User: The target is a STAS domain-containing protein from Bdellovibrio.

Target sequence: MSVKVDHVILKDQNLARVSLAGLLENDEKALTELAIPAALDLHLHLEQLRGINSLGVRAFVNWSSKLKNPKIMIHDAPKAFVDQINMVDGFLPPQTRMRSFFVPYYSEATGEETQVQFTIGINFYLYEGQWKFSFPEVHDSRGNLMSVDIQPERYFRFLNKMK

Starting nanobody, numbered sequentially along the chain: QVQLVESGGGSVQAGGSLRLSCAASGYTDYGPDIAWFRQAPGKGDERVAVILLEDGRTNYADSVKGRFTISQDNAKNTVYLQMNSLKPEDTALYYCASGEVRIGGPSVKNWGQGTQVTVSS

The two are predicted to dock like this:
């Protein structure tokens, strides 16, 4: 099923909100047909994005590389999206900043998985040119401490492109 | 550009309380977050508390959890740090910084001059 794209213009806040849901595939037309004024800040909400394949990466880059909005803010990027930022040079325009993204956690004791929201200023922040992190403690249904299910040096690398 | 002015520092005996104020002016497109940092002699800076002004979420360093409370007064553009049950190890220069600056960010540095807190035993 192709991506569902919605947008709303919040002119009194000088921003446009775009939401992506489902699987991003060969969906460039759905993205380019959005009537988003270039003068507004763009807020991209990804909490319902389930995945992105190689055709979706091409579609997204073709669309995003042409964005002239003065600021672009990413909200609730899932791991699949973060992985693309890390793997693909130019995946996002340079005026892009990360408001929040998900970090998967895993329990070795129960096999439980959860997606933990990391938010700018709370879980990650820039201090003297370097990113600092605060990892929340998360427990599974039986009270066991869960571990991050990523390699931090690789997963958080994308933030260096957003300084 | 955000302008930050701290106040409320001073000397107090262990177990005492102080309230620091950080008055902020200016506007950013991100909405500012405000954080309190401290610099103790011979130590690196430590972020003791942060508040996201957009929605009021907070975070604290383990060393101050349960003793310090960060809060905001939107009408006054002021962020407070209530410090209770103070210990000699809380002695430091306390300063605030905005999220736009996030201390040492590449484009803008918005620091107050700081306010000294001294806790005697």

All structures and binding outcomes here are predictions, with no measurements behind them.

Round 1 is L52→W + R102→N + G105→A. Binder L52 in CDR2 rests on target G121 and I122; in CDR3, R102 meets target I120 and G105 grazes target L126. What happens?

Expert: Predicted affinity is lower, so the starting design remains the baseline. The variant cannot be placed reliably, leaving no contacts to explain the loss.

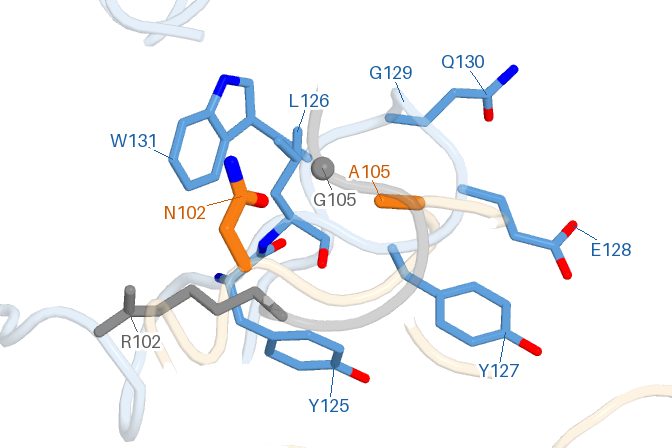
R102→N + G105→A overlaid on the earlier pose near target Y125 to W131, with old side chains gray, new ones orange and target residues blue. In every panel, a dashed line is a polar contact in that particular model; the discussion ignores those that don't recur across predictions.

User: Round 2 is E54→D + R102→F + P106→N. Binder E54 in CDR2 forms a salt bridge with target R99, while CDR3's R102 touches target I120 and P106 brushes target L126.

Expert: It ranks worse, with no dependable pose. The shorter aspartate might reach target R99 less easily, but that mutation is not isolated.

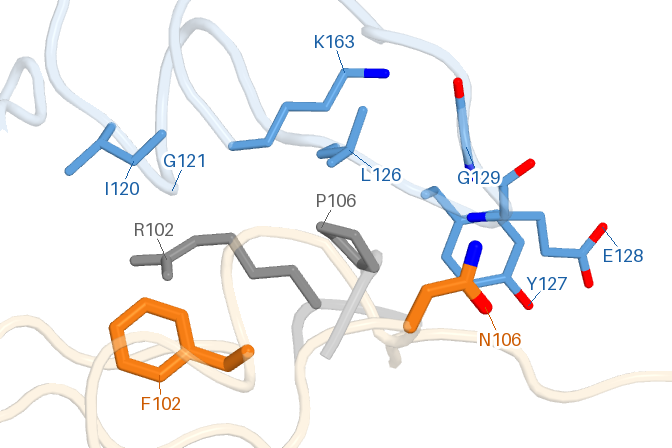
R102→F + P106→N beside target I120, G121 and L126.

User: Round 3 is Y30→S + D55→S + R57→I. Binder Y30 in CDR1 has no stable contact. In CDR2, D55 pairs with target R99, and R57 hydrogen-bonds to target Q117 and T119.

Expert: Computed binding goes down, and the binding mode is uncertain. Removing the salt bridge and hydrogen bonds may outweigh any relief of repulsion between binder R57 and nearby target R99.

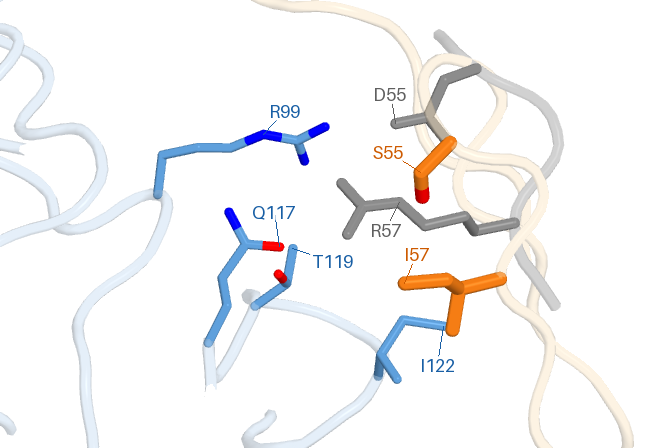
R57→I + D55→S beside target R99, Q117, T119 and I122.

User: What about round 4, Y30→I + N59→F + G105→S? Binder Y30 lacks a steady partner, N59 in CDR2 lies against target I122, and G105 skims target L126.

Expert: This underperforms in silico. Phenylalanine could in principle suit an isoleucine neighbour, but without a trustworthy pose the cause stays open.

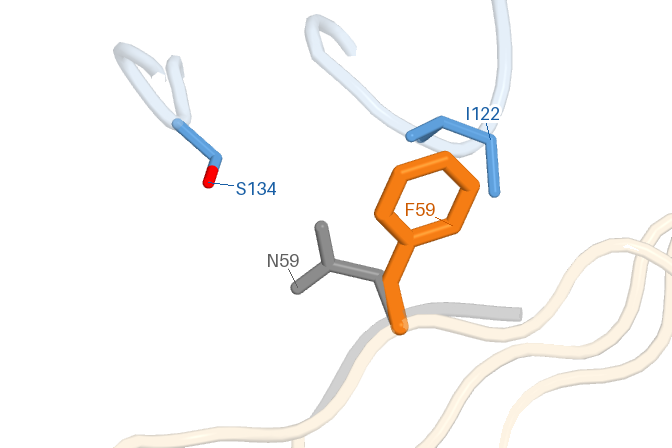
N59→F overlaid on the earlier pose near target I122 and S134.

User: Round 5 is Y30→R + R57→K + P106→W. Binder Y30 is unengaged, R57 bonds to target Q117 and T119, and P106 lightly touches target L126.

Expert: The set is expected to reduce affinity, and no clear pose emerges. Lysine keeps the charge but may not reproduce the hydrogen bonds of arginine's broad guanidinium group.

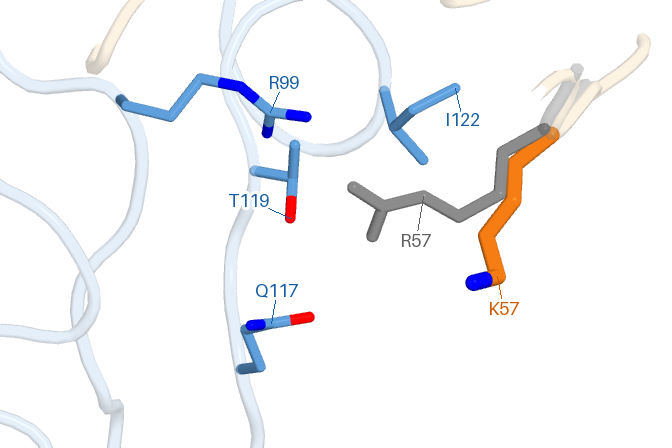
R57→K overlaid on the earlier pose near target R99, Q117 and T119.

User: Round 6, Y30→H + P106→I, changes the same unengaged tyrosine and the proline beside target L126.

Expert: It ranks worse, so the starting design is still the baseline. Its placement is too uncertain to say why.

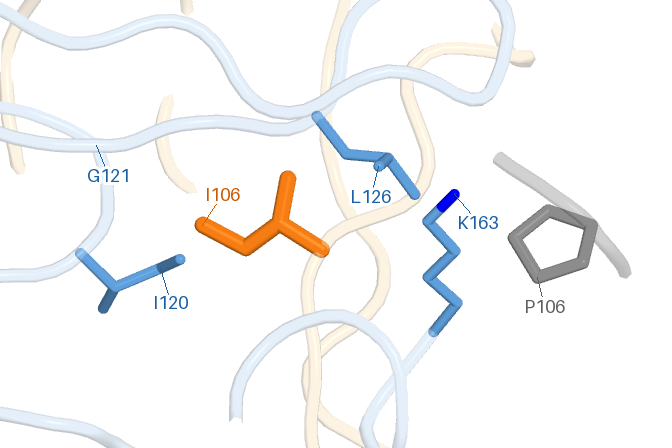
P106→I overlaid on the earlier pose near target I120, L126 and K163.

User: Round 7 is G99→F + V101→L. Neither CDR3 residue has a steady target contact.

Expert: Predicted affinity is much higher, and this becomes the baseline. Binder F99 now sits against target Y125, and L101 against target I120. The pose shifts: binder P106 gains contact with target I120 and W131 and a backbone hydrogen bond to target L126, while binder D55 loses its salt bridge. The larger hydrophobic side chains probably cover nonpolar surface previously out of reach, though neither can be credited alone.

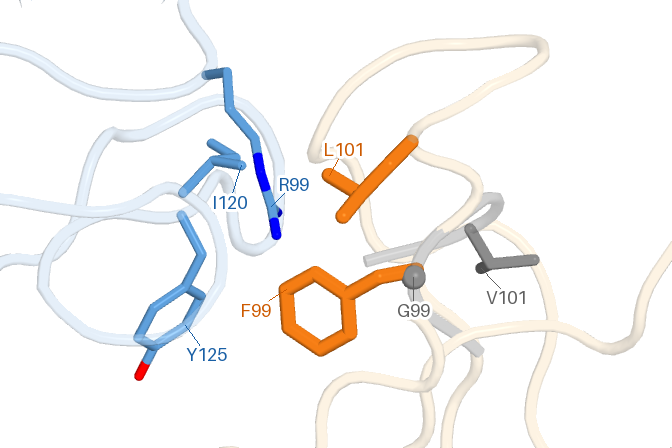
V101→L + G99→F near target R99, I120 and Y125, with the old binder overlaid on the new pose.

User: Round 8 is R57→K + L101→R + S107→E. Binder R57 bonds to target Q117 and T119, L101 covers target I120, and S107 in CDR3 grazes target L126.

Expert: Computed binding drops sharply, with no reliable pose. Putting a charge against hydrophobic target I120 is one plausible cost.

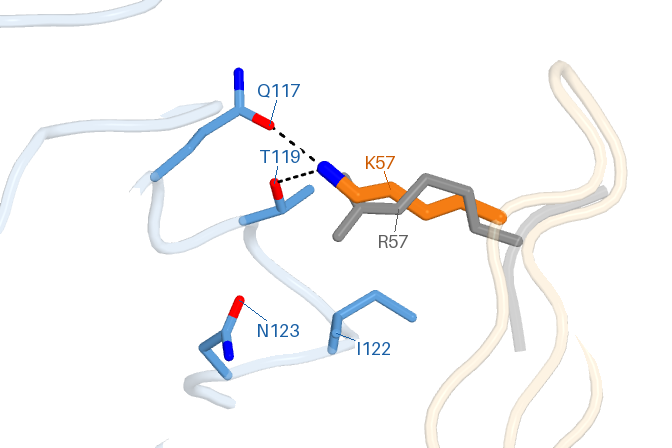
R57→K beside target Q117, T119, I122 and N123.

User: Round 9 is L52→F + R57→K + S107→T. Binder L52 contacts target G121 and I122, R57 holds target Q117 and T119, and S107 brushes target L126.

Expert: It ranks far worse and cannot be positioned with confidence. Each mutation preserves chemical class, so side-chain shape may matter here.

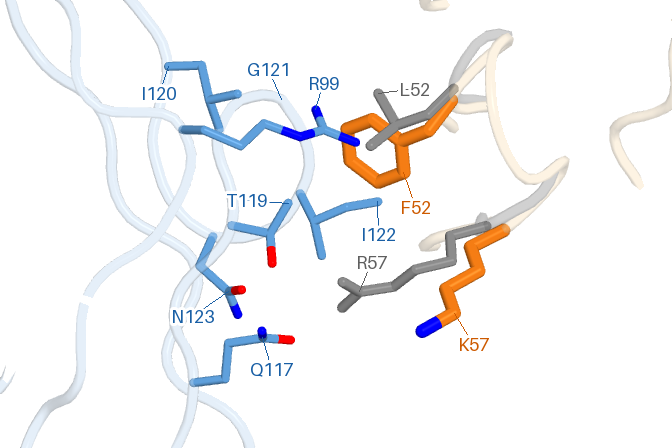
L52→F + R57→K overlaid on the earlier pose near target Q117, T119, G121 and I122.

User: Round 10 is F99→N + L101→V + P106→T. Binder F99 meets target Y125, L101 meets target I120, and P106 nestles among target I120, L126 and W131.

Expert: Predicted affinity is far lower, and the pose is unresolved. Smaller or more polar side chains likely give up the hydrophobic packing gained in round 7.

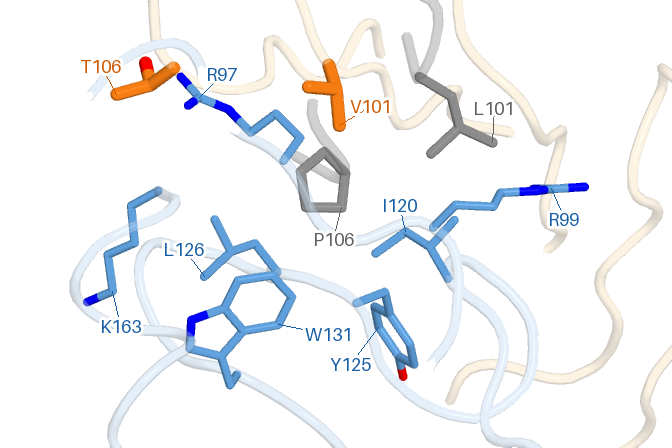
P106→T + L101→V overlaid on the earlier pose near target I120, L126 and W131.

User: And round 11, R102→F + K109→S? In this baseline, neither CDR3 residue consistently touches the target.

Expert: It underperforms badly in silico, without a credible pose. Both mutations remove positive charge, but the contacts do not explain the result.

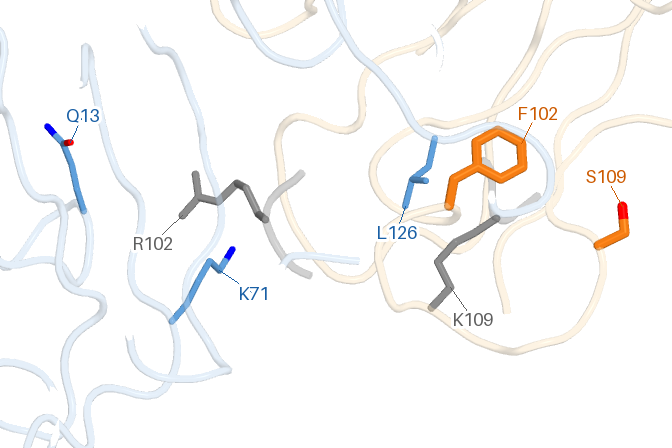
R102→F + K109→S overlaid on the earlier pose near target Q13, K71 and L126.

User: Round 12 is F99→Y + G105→S + S107→Y. Binder F99 rests on target Y125, G105 has no stable partner, and S107 just reaches target L126.

Expert: These mutations are expected to enhance affinity and are carried forward. Binder Y107 lies against target L126 and K163, Y99 only grazes target Y125 and L126, and S105 stays unengaged. Binder P106 loses its backbone bond and its contact with target I120. The new ring at 107 may more than repay those losses.

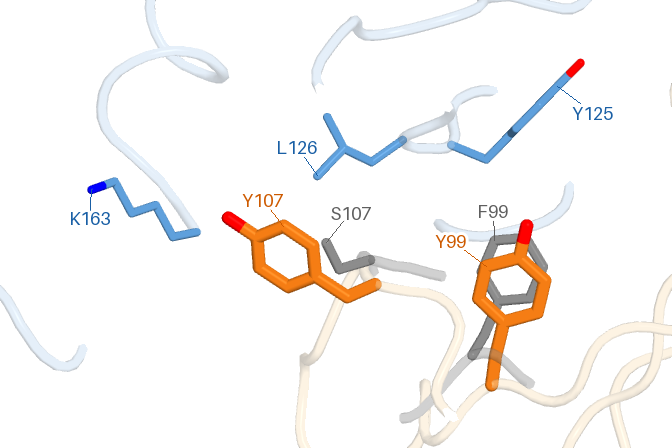
S107→Y + F99→Y beside target Y125, L126 and K163.

User: Round 13 is Y99→R + L101→K. Binder Y99 skims target Y125 and L126, and L101 covers target I120 and G121.

Expert: Computed binding falls steeply. The nanobody adopts a different pose, where its new R99 forms a salt bridge with target E108 and its K101 has no steady contact. The charges probably suit the original nonpolar patch poorly.

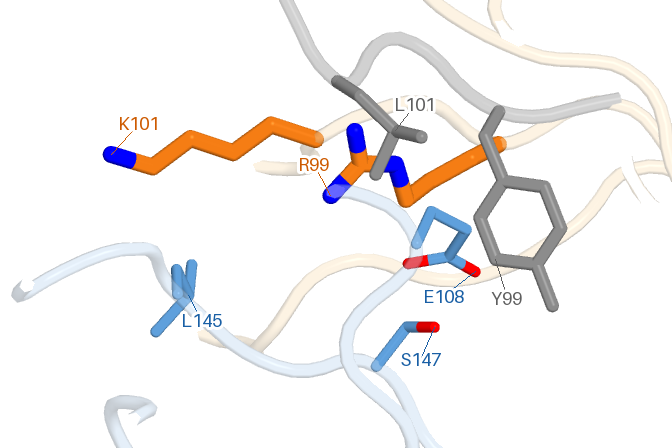
Y99→R + L101→K near target E108, L145 and S147, with the old binder overlaid on the new pose.

User: Round 14 is E54→R + R57→Y + L101→E. Binder E54 pairs with target R99, R57 bonds to target Q117 and T119, and L101 contacts target I120 and G121.

Expert: This ranks far below the baseline, with no settled pose. Plausibly, the charge reversal at 54 repels target R99, while glutamate is mismatched with target I120.

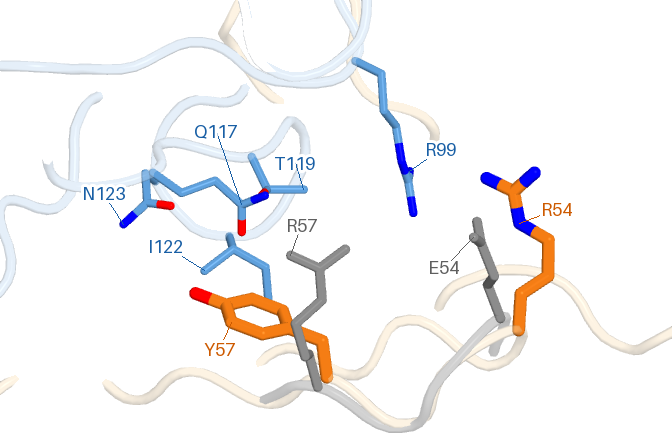
R57→Y + E54→R overlaid on the earlier pose near target R99, Q117 and T119.

User: Round 15 is L52→I + N59→L + L101→I. Binder L52 and N59 touch target I122, N59 also hydrogen-bonds to target S134, and L101 sits on target I120 and G121.

Expert: Predicted affinity is much lower, and the placement is doubtful. Leucine cannot make asparagine's side-chain hydrogen bonds, and isoleucine's branching near the backbone may spoil the fit.

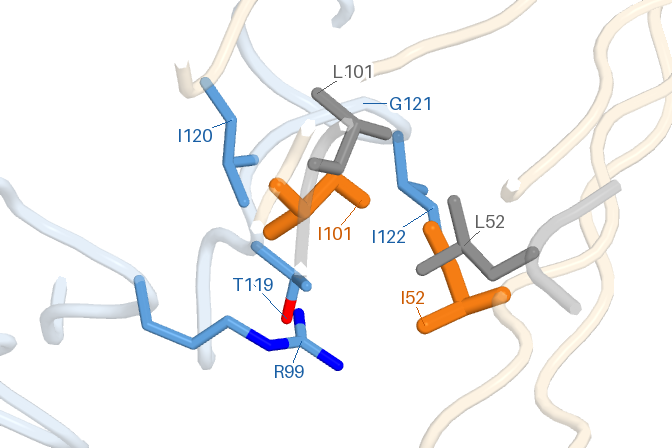
L101→I + L52→I beside target I120, G121 and I122.

User: Round 16 is Y99→F + R102→F + P106→G. Binder Y99 brushes target Y125 and L126, R102 grazes target M73, and P106 rests on target L126 and W131.

Expert: It outperforms the baseline in silico and replaces it. In a shifted pose, binder F102 lies across target strand residues K71, I72, M73 and R97, F99 meets target I120, and G106 only skims target L126. Binder Y30 gains contact with target D41 and H43, hydrogen-bonding to D41. Binder L101 loses its packing against target G121, as does Y107 against target L126 and K163.

Phenylalanine plausibly suits methionine and the aliphatic stems of lysine and arginine. Yet R102→F was in the losing sets of rounds 2 and 11, so any benefit seems to depend on context, perhaps including a more flexible loop.

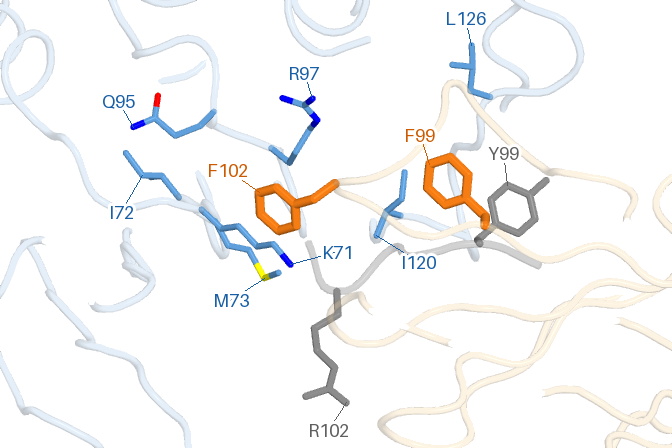
R102→F + Y99→F near target K71, M73, R97 and I120, with the old binder overlaid on the new pose.

User: Round 17 is R57→I + S105→Y. Binder R57 hydrogen-bonds to target T119 and leans on target I122, while S105 brushes target L126.

Expert: The pair is expected to reduce affinity greatly, and no firm pose results. A lost hydrogen bond or crowding at 105 could be responsible.

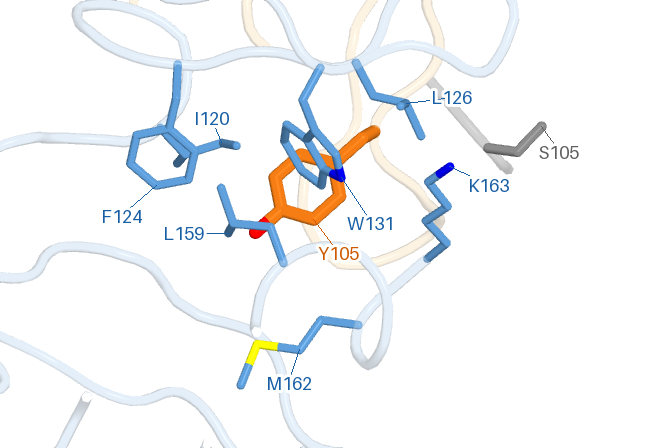
S105→Y overlaid on the earlier pose near target F124, L126, W131 and K163.

User: Round 18 is V50→H + R57→Q + F102→I. Binder V50 in CDR2 touches target G121, R57 engages target T119 and I122, and F102 covers target K71, I72, M73 and R97.

Expert: Computed binding goes far down, leaving the baseline in place. The pose is unreliable, but histidine may crowd target G121, and the other mutations may shrink existing contacts.

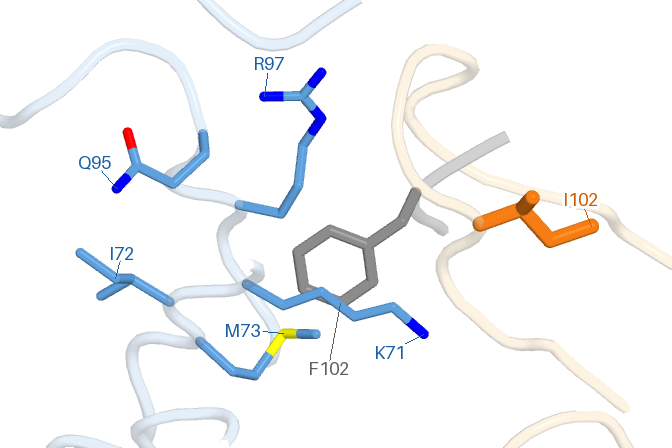
F102→I beside target K71, I72, M73, Q95 and R97.

User: Which design ranks best overall?

Expert: The round 16 design, whose predicted affinity is far above the start's. It carries G99→F + V101→L + R102→F + G105→S + P106→G + S107→Y, all in CDR3, and its interface is modelled with confidence.

Final sequence: QVQLVESGGGSVQAGGSLRLSCAASGYTDYGPDIAWFRQAPGKGDERVAVILLEDGRTNYADSVKGRFTISQDNAKNTVYLQMNSLKPEDTALYYCASFELFIGSGYVKNWGQGTQVTVSS

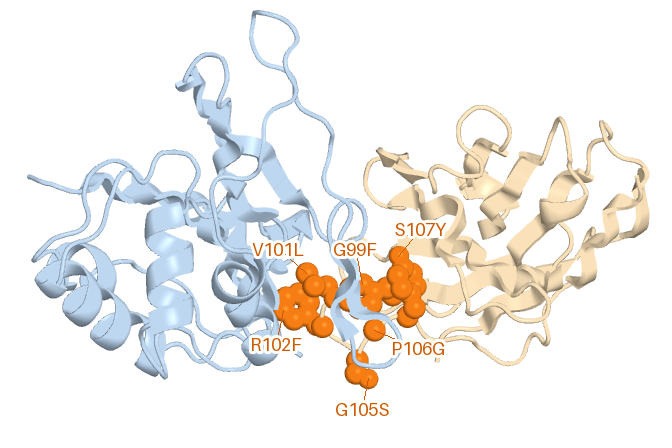
The final complex, with the target pale blue, the binder pale orange and side chains that differ from the start as orange spheres.

User: What does this target want from a binder?

Expert: The predictions favor a hydrophobic, aromatic CDR3: F99 and L101 against target I120, F102 on the strands around target M73, and Y107 against target Y125 and Y127, with a backbone bond to target L126. Outside that loop, binder Y30 hydrogen-bonds to target D41, and framework F37, D45, R47 and Y95 engage target Y125 or Y127.

In CDR2 they favor the original chemistry: acidic E54 and D55 facing target R99, aliphatic V50 and L52 on the target's G121 loop, and R57 and N59 hydrogen-bonding to target T119 and S134, respectively.

They disfavor charges at binder positions 99 and 101, and every set replacing R57, even with lysine, ranks worse. Because the mutations always come in groups, these preferences are inferences, best supported in combination.